# Side-chain changes in a minibinder against a Rhodobacterales thioredoxin-like protein

## The starting interface

The starting design was a 93-residue minibinder with three helices, directed against a thioredoxin-like fold domain-containing protein from Rhodobacterales. All structures and effects reported here were predicted by a structural model and, though likely, have not been verified by experiment.

Target sequence (possibly one domain of the protein): MTRHIFPALMLWAMTAVATPALADPRLVMVEQPGCVYCARWDAEIAPIYPKTAEGRFAPLLRADLRADPPDGIIYDRPVSFTPTFVLIDDGHELARIEGYPGDNFFWSLLEQMLRDHTGFEPAPS

Starting design: DDDEFERMRELFEKVRRRLLRRFLAKLDEATEEDIEKLRSSFEDAAEYFAHLVFDGGDASPRRKKRYEKFAKLFLRKSDEFAKELRRLRAAAQ

Computed backbone of the complex, before any changes:
Amino acid sequence: MTRHIFPALMLWAMTAVATPALADPRLVMVEQPGCVYCARWDAEIAPIYPKTAEGRFAPLLRADLRADPPDGIIYDRPVSFTPTFVLIDDGHELARIEGYPGDNFFWSLLEQMLRDHTGFEPAPS
Amino acid sequence: DDDEFERMRELFEKVRRRLLRRFLAKLDEATEEDIEKLRSSFEDAAEYFAHLVFDGGDASPRRKKRYEKFAKLFLRKSDEFAKELRRLRAAAQ
């Protein structure tokens, strides 16, 4: 007498959670309450930043001067004044722009930093 | 220090040339207010660097001296730029 027992295969769908690599470069704006030049950046740059090639390449992340860096982010050295813009890739600082010298110069500073430290390709001139 | 000053001078010239091209493209419509707005934006940058010299907190003396050089550069170049724009507008009538 042969008993045929077919074990039930428990097929459970493993949902492969593809964790896409986030846009690796981030621009961390270190700010604080009452910072006049932070307020100027917010008025002149912040509204258009996410619409630019630079802003899409390195999305903005805000940080407070008096707090620890955002989770998973390491500055190479302490931030000592605001605004400071820290270019982060894979959680580590690549470079920084100390201060805000106005909109006419900010974009050129940012573009140069991105070109020097990342694969950023600016639009043709 | 010398490298960073030269990088800033080159950045100023790059921005100046870009703004000059935009000004010339609309030269027929250019006003004194347009010229003063351009001059003022560079003056604002100079004032920010001067602010870092006096109120920069823990910045080292070397970094403060660098910011002082930047402030002086921006002030001088902004005045030269405004004079150039006025001359070009006057010539175009």

Binder helix 1 lay along the target helix that begins around N104. The binder's L11, F12 and V15 met target F105, its R18 and L19 reached N104, and its R7 formed a salt bridge with D116. Binder F42 and A45 in helix 2 and F74 in helix 3 also touched F105.

Along helix 2, binder S41 hydrogen-bonded to target N104, D44 paired with target R40, and Y48 covered target Y37 and the G99–P101 loop. Farther on, binder H51 and L52 rested against target Y37 and F81, respectively. From helix 3, R63 and Y67 reached target E98.

Each step was compared with the baseline, the best design up to that point. All changes were made in the binder.

## Helix 2 and the F81 loop

In step 1, H51R was predicted to bind far more tightly. The histidine in helix 2 had leaned on target Y37, whereas the arginine lay against target F81 and hydrogen-bonded to the backbone of T82. A long side chain with a flat, hydrogen-donating tip plausibly suited a loop offering both an aromatic ring and exposed backbone. The binder also shifted, bringing its F12 and Y48 onto target L109 and moving Y48 off Y37. H51R was carried into the baseline.

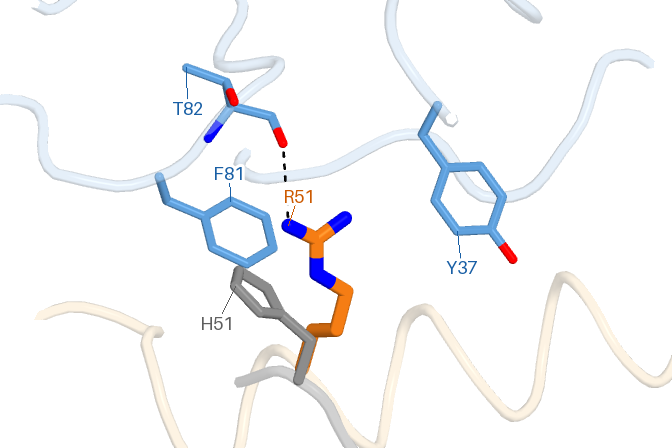
H51R near target Y37, F81 and T82, with the old binder laid onto the new pose; the old side chain is gray, the new one orange and the target's residues blue. The close-ups each come from a single predicted structure, whose polar contacts are dashed; the text counts only contacts that most of the models share.

## The central face of helices 1 and 2

Step 2, R7A+F12Y+L52E, ranked far worse, and the model could not place the binder reliably. Alanine could not maintain R7's salt bridge with target D116. Tyrosine added a hydroxyl where F12 had met the nonpolar target residues P101, F105 and L109, and glutamate put a negative charge where L52 had grazed target E98. Any of these might have contributed.

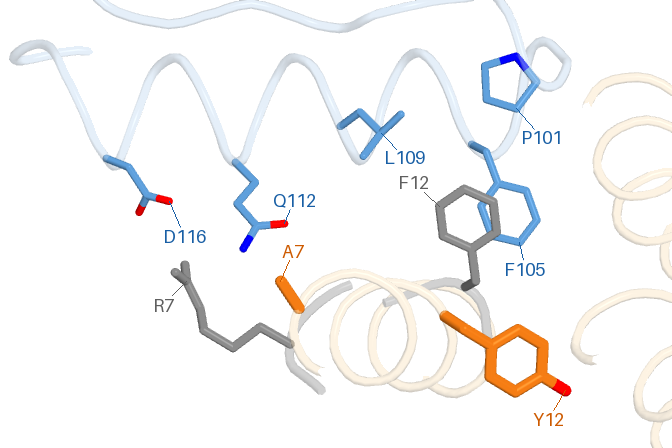
F12Y and R7A, with target P101, F105, L109, Q112 and D116.

The predicted effect of F12R+L19S+D44M+Y48V in step 3 was also strongly negative, with no dependable binding position. The changes put a charge into F12's hydrophobic site, shortened the side chain touching target N104, removed the acidic partner of target R40 and took away the ring covering target G99, P101 and L109. Their separate costs could not be resolved.

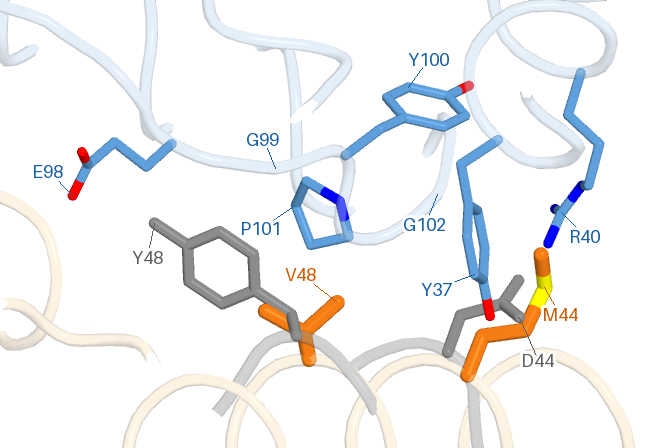
Y48V and D44M, with the variant laid onto the earlier design's pose, near target Y37, R40 and E98 through G102.

In step 4, R7Y+V15L+R18T+S41I was predicted to bind more weakly. The binder adopted a different pose, in which position 7 left target D116 for Y37, F81 and the T82 backbone. Binder L15 still met target F105, and T18 only brushed R96. Binder I41 lay against F105 and L109, where serine had hydrogen-bonded to N104. Losing polar contacts that helped orient the binder may have allowed this rearrangement.

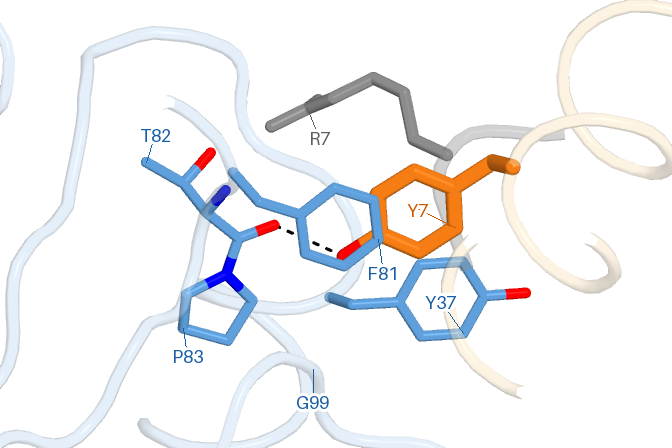
R7Y near target Y37, F81, T82, P83 and G99, with the old binder laid onto the new pose.

F12I+E47R+D55E+R66N, tested in step 5, ranked worse. Binder I12 kept only a faint contact with target F105 from the patch that phenylalanine had covered. In helix 2, R47 lost the glutamate's contact with target Y37, and E55 touched F81 less than aspartate had. Position 66 in helix 3 had no consistent target contact either way. The thinner packing might explain the result, but no single change could be blamed.

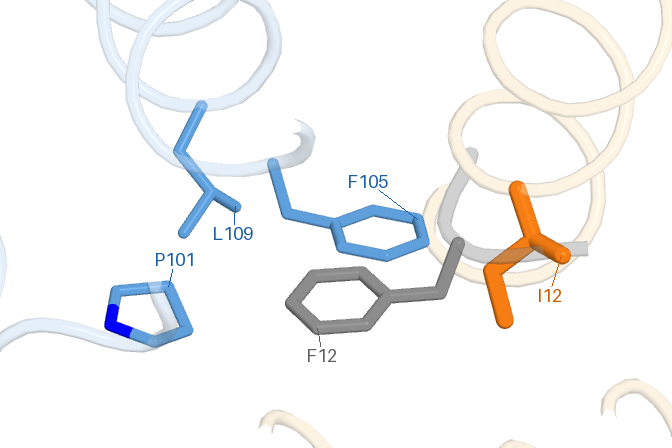
F12I, with target P101, F105 and L109.

Step 6 introduced M8L+S40G+E47R+Y48W, which was predicted to be beneficial. Binder W48 retained the tyrosine's contacts with target G99, P101 and L109, added Y100 and hydrogen-bonded to the E98 backbone. Tryptophan's broad ring and NH donor fit such a stretch of loop well. Binder L52 also settled against target F81 and E98, while F12 withdrew from L109. Neither L8 nor G40 in the binder engaged the target steadily, and R47 only skimmed Y37. Y48W was therefore the likeliest contributor, although it was not tested alone. All four changes entered the baseline.

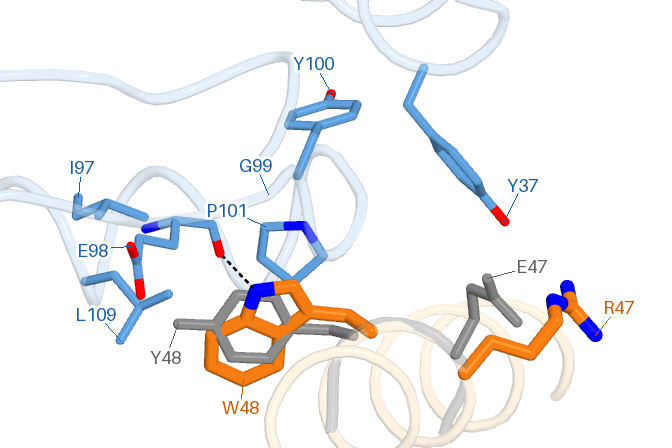
Y48W and E47R, with target Y37, I97 through P101, and L109.

## Around target F105 and N104

In step 7, L11Q+F12Y+A45M was predicted to bind much more weakly. Binder L11 had spanned target F105, S108 and L109, but glutamine held only L109. The larger Y12 pressed more closely on F105, and M45 reached P101 as well as F105. The pose shifted, separating binder W48 from L109 and L52 from E98, although binder R63 gained a salt bridge with E98. Added bulk and polarity in this hydrophobic center may have unseated the neighboring contacts.

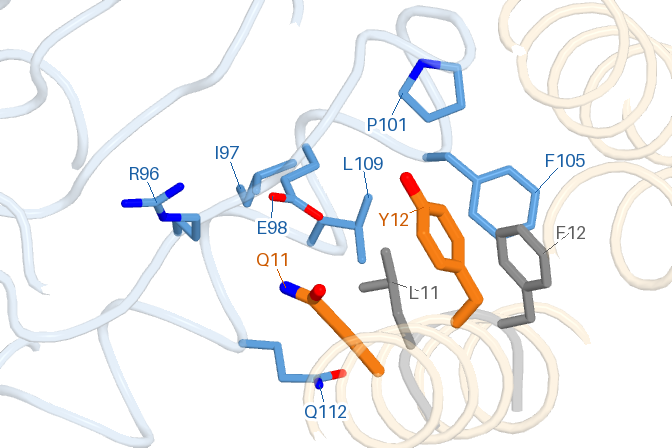
L11Q and F12Y near target R96, I97, E98, P101, F105, L109 and Q112, with the old binder laid onto the new pose.

Step 8, F12L+R22Y+S41E, ranked far worse and yielded no reliable arrangement of the complex. In the baseline, binder F12 and R22 had made only marginal contacts with target F105 and N104, respectively, while S41 had nestled against N104 and hydrogen-bonded to it. Glutamate may have been too long for that spot and would have brought a negative charge near target D103, though its effect was not isolated.

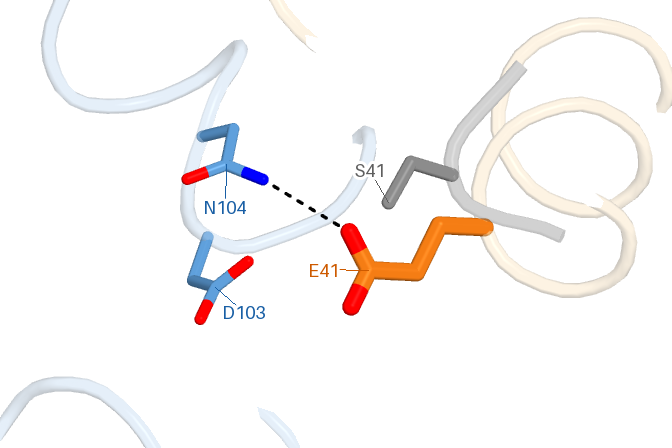
S41E, with target D103 and N104.

## Target R40 and the edges of the interface

The predicted effect of V15Q+S41D+D44Q in step 9 was negative. Binder Q15 stayed on target F105 and added a hydrogen bond to the N104 backbone. Binder D41 kept the bond to N104 but sat close to the like charge of target D103. Binder Q44 exchanged the salt bridge with target R40 for hydrogen bonds to R40 and the Y100 backbone, and touched Y37 and P101. These additions apparently did not offset the poorer charge pairing and the loss of binder L52's contacts with F81 and E98.

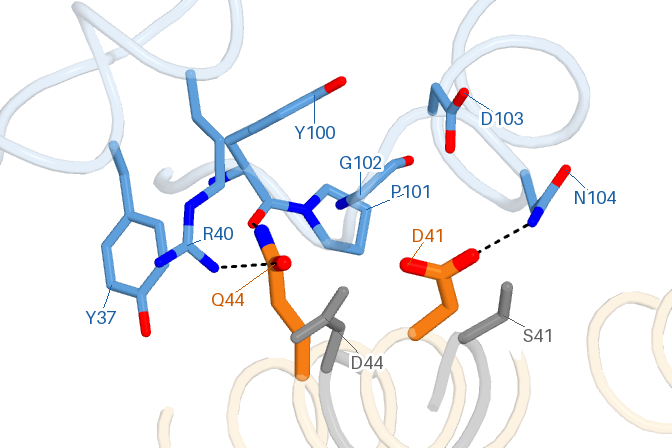
D44Q and S41D, with target Y37, R40 and Y100 through N104.

D44N alone, in step 10, was predicted to be strongly deleterious. The salt bridge with target R40 disappeared, and asparagine only grazed R40 and P101. Binder L11 also lost target F105, and L52 lost F81. Because asparagine is nearly the size of aspartate, the result pointed to the negative charge as the important feature. The longer glutamine of step 9 had still hydrogen-bonded to R40, which may have softened that loss.

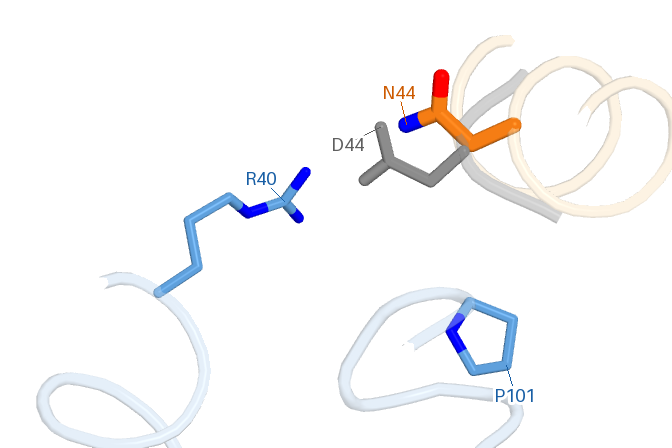
D44N, with target R40 and P101.

In step 11, D3E ranked worse. Neither residue, near the start of helix 1, made a lasting contact with the target. Binder L11 lost touch with target F105 and L52 with E98, but the contacts did not explain how so remote a change had this effect.

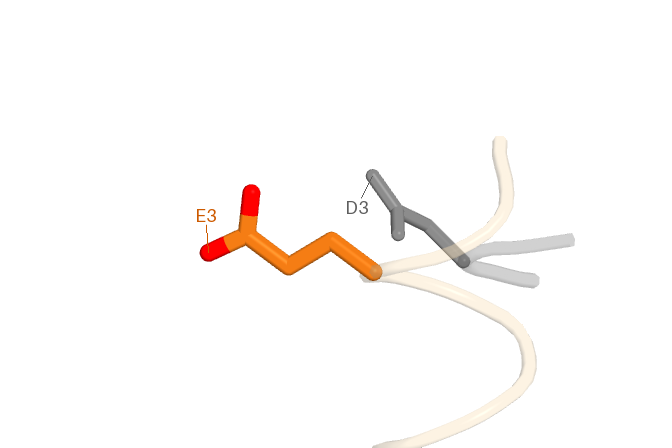
D3E, with no target residue close enough to be drawn.

## The flanks at target N104 and F81

Step 12 combined R7E+F12Y+R18K+R51A and was predicted to bind far more weakly. Binder E7 lost a slight contact with target Q112, and K18 lost the arginine's hydrogen bond to the N104 backbone. Binder R51 had by then been lightly touching target Y37, F81, T82 and G99, of which alanine retained only F81. New contacts from binder R22 to N104 and D44 to G102 did not compensate. Binder Y12, like phenylalanine, merely brushed F105. Every variant containing F12Y ranked far worse, but always in the company of other changes.

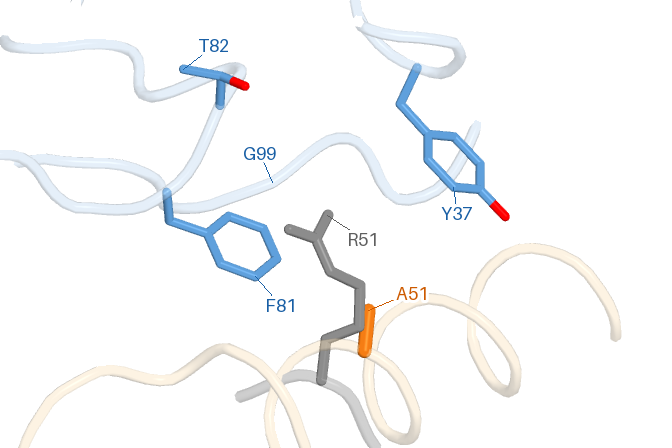
R51A, with target Y37, F81, T82 and G99.

R22A+S41A+F42A+L52K, in step 13, also ranked far worse, leaving the binder's placement uncertain. The alanines removed R22's light contact and S41's hydrogen bond with target N104, along with the F42 ring beside target F105. Lysine replaced the leucine that had rested on F81 and E98. Weakening several parts of the interface together was the probable cause.

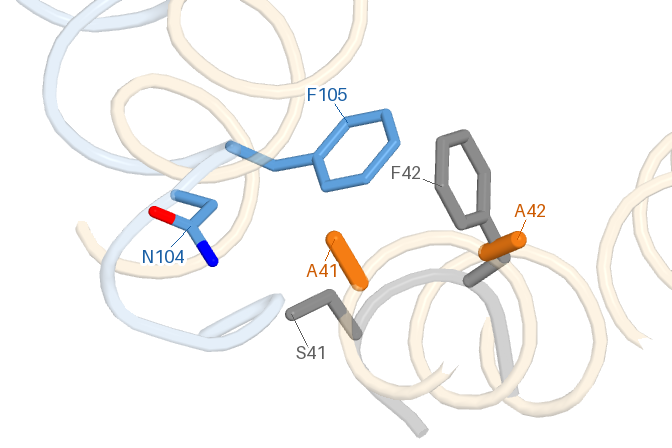
S41A and F42A near target N104 and F105, with the variant laid onto the earlier design's pose.

In step 14, R22I was predicted to be neutral and was not kept. The arginine's marginal contact with target N104 vanished, while binder K37 formed a salt bridge with target D103. This suggested that R22 was dispensable and that the other changes had mattered more in step 13.

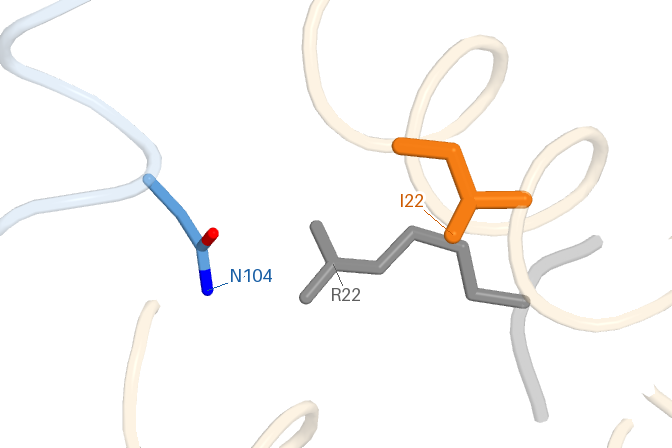
R22I, with target N104.

R51I, in step 15, was predicted to be deleterious. Isoleucine kept a faint contact with target Y37 but none with F81, T82 or G99. Together with step 1, this suggested that arginine's reach and polar tip were useful even when its contacts were light.

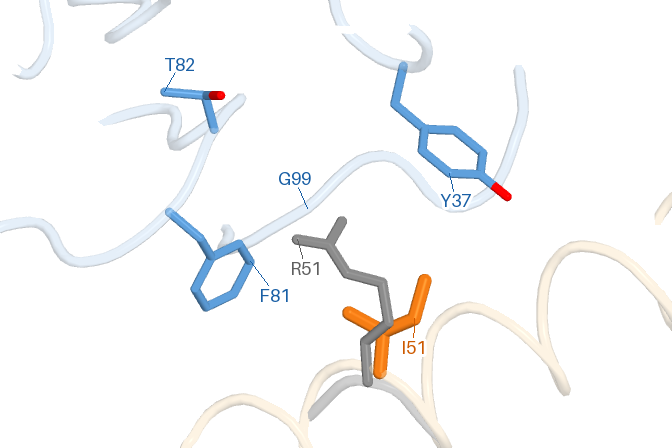
R51I, with target Y37, F81, T82 and G99.

## Toward target E98 and D116

In step 16, F12I+G56K+A59L was predicted to bind more tightly. At the end of binder helix 2, G56 had scarcely reached target F81. Lysine laid its chain along F81 and E98, formed a salt bridge with E98 and hydrogen-bonded to S80, as did binder D58 in the following loop. Binder L59 had no stable target contact, and I12 touched F105 as lightly as phenylalanine had. The contacts made G56K the most plausible source of the gain, without isolating it. F12I had also appeared in the poorer variant of step 5, so its own effect remained unclear. All three changes were carried forward.

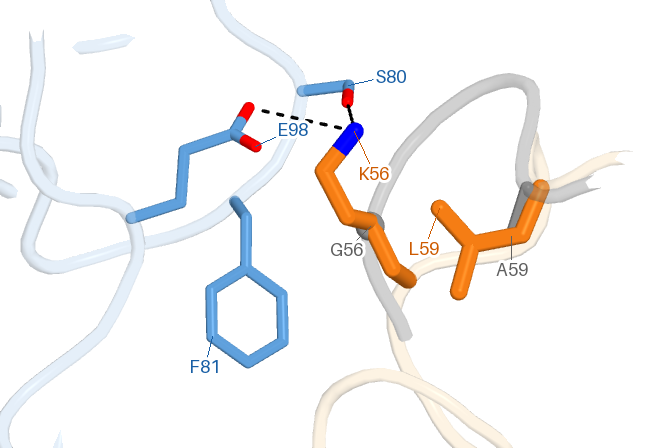
G56K and A59L near target S80, F81 and E98, with the old binder laid onto the new pose.

Step 17, R7K, ranked about the same and was not adopted. In this baseline, binder R7 lay against target Q112 and formed a salt bridge with D116. Lysine kept only the salt bridge, suggesting that either positive side chain could serve.

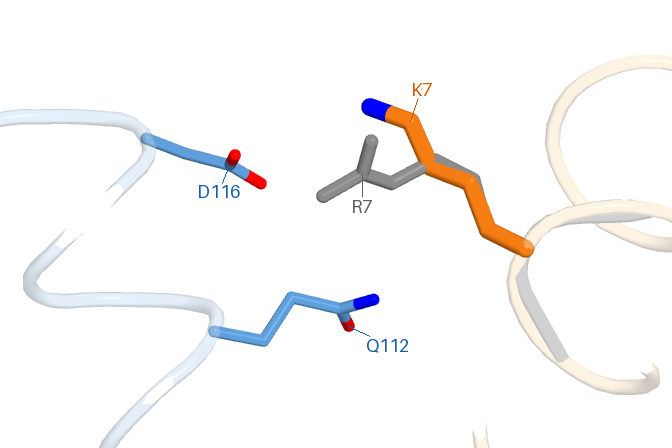
R7K, with target Q112 and D116.

## The resulting complex

The best design came from step 16 and carried M8L+F12I+S40G+E47R+Y48W+H51R+G56K+A59L. It was predicted to bind far more tightly than the starting design, and its interface was modelled with confidence.

Final design: DDDEFERLRELIEKVRRRLLRRFLAKLDEATEEDIEKLRGSFEDAARWFARLVFDKGDLSPRRKKRYEKFAKLFLRKSDEFAKELRRLRAAAQ

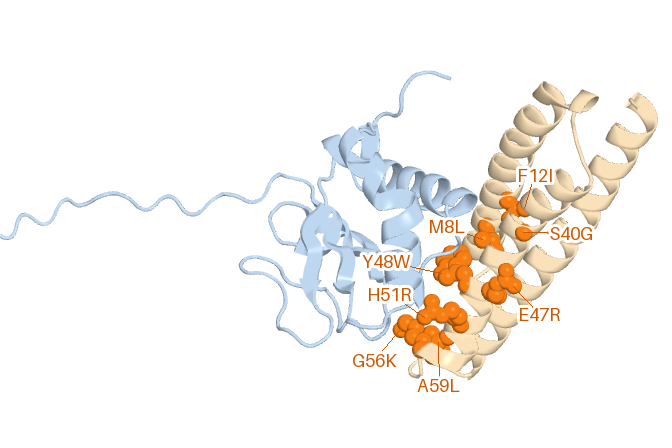
The whole final complex, with the target in pale blue, the binder in pale orange and the side chains that differ from the start as orange spheres.

## What this target wants from a binder

The predictions favored a hydrophobic center around target F105 and L109, supplied by binder L11, V15, F42, A45 and F74, with tryptophan at position 48 covering the target's E98–P101 stretch. Around it, they favored an acidic residue at 44 for target R40 and arginine at 51 beside target Y37 and F81. These two choices had the clearest support, because both were tested by single changes.

Evidence from combined changes favored serine at binder position 41 for target N104, leucine at 52 against F81, and lysine at 56 for S80 and E98. Position 7 accepted arginine or lysine opposite target D116, and position 22 tolerated isoleucine.

The predictions argued against neutralizing binder D44 or replacing R51 with a shorter side chain. Less certainly, they disfavored an acid at 41 near target D103, a charge at 52, a small residue at 48, and added polarity or bulk at 11, 12 and 45, where the binder met target F105.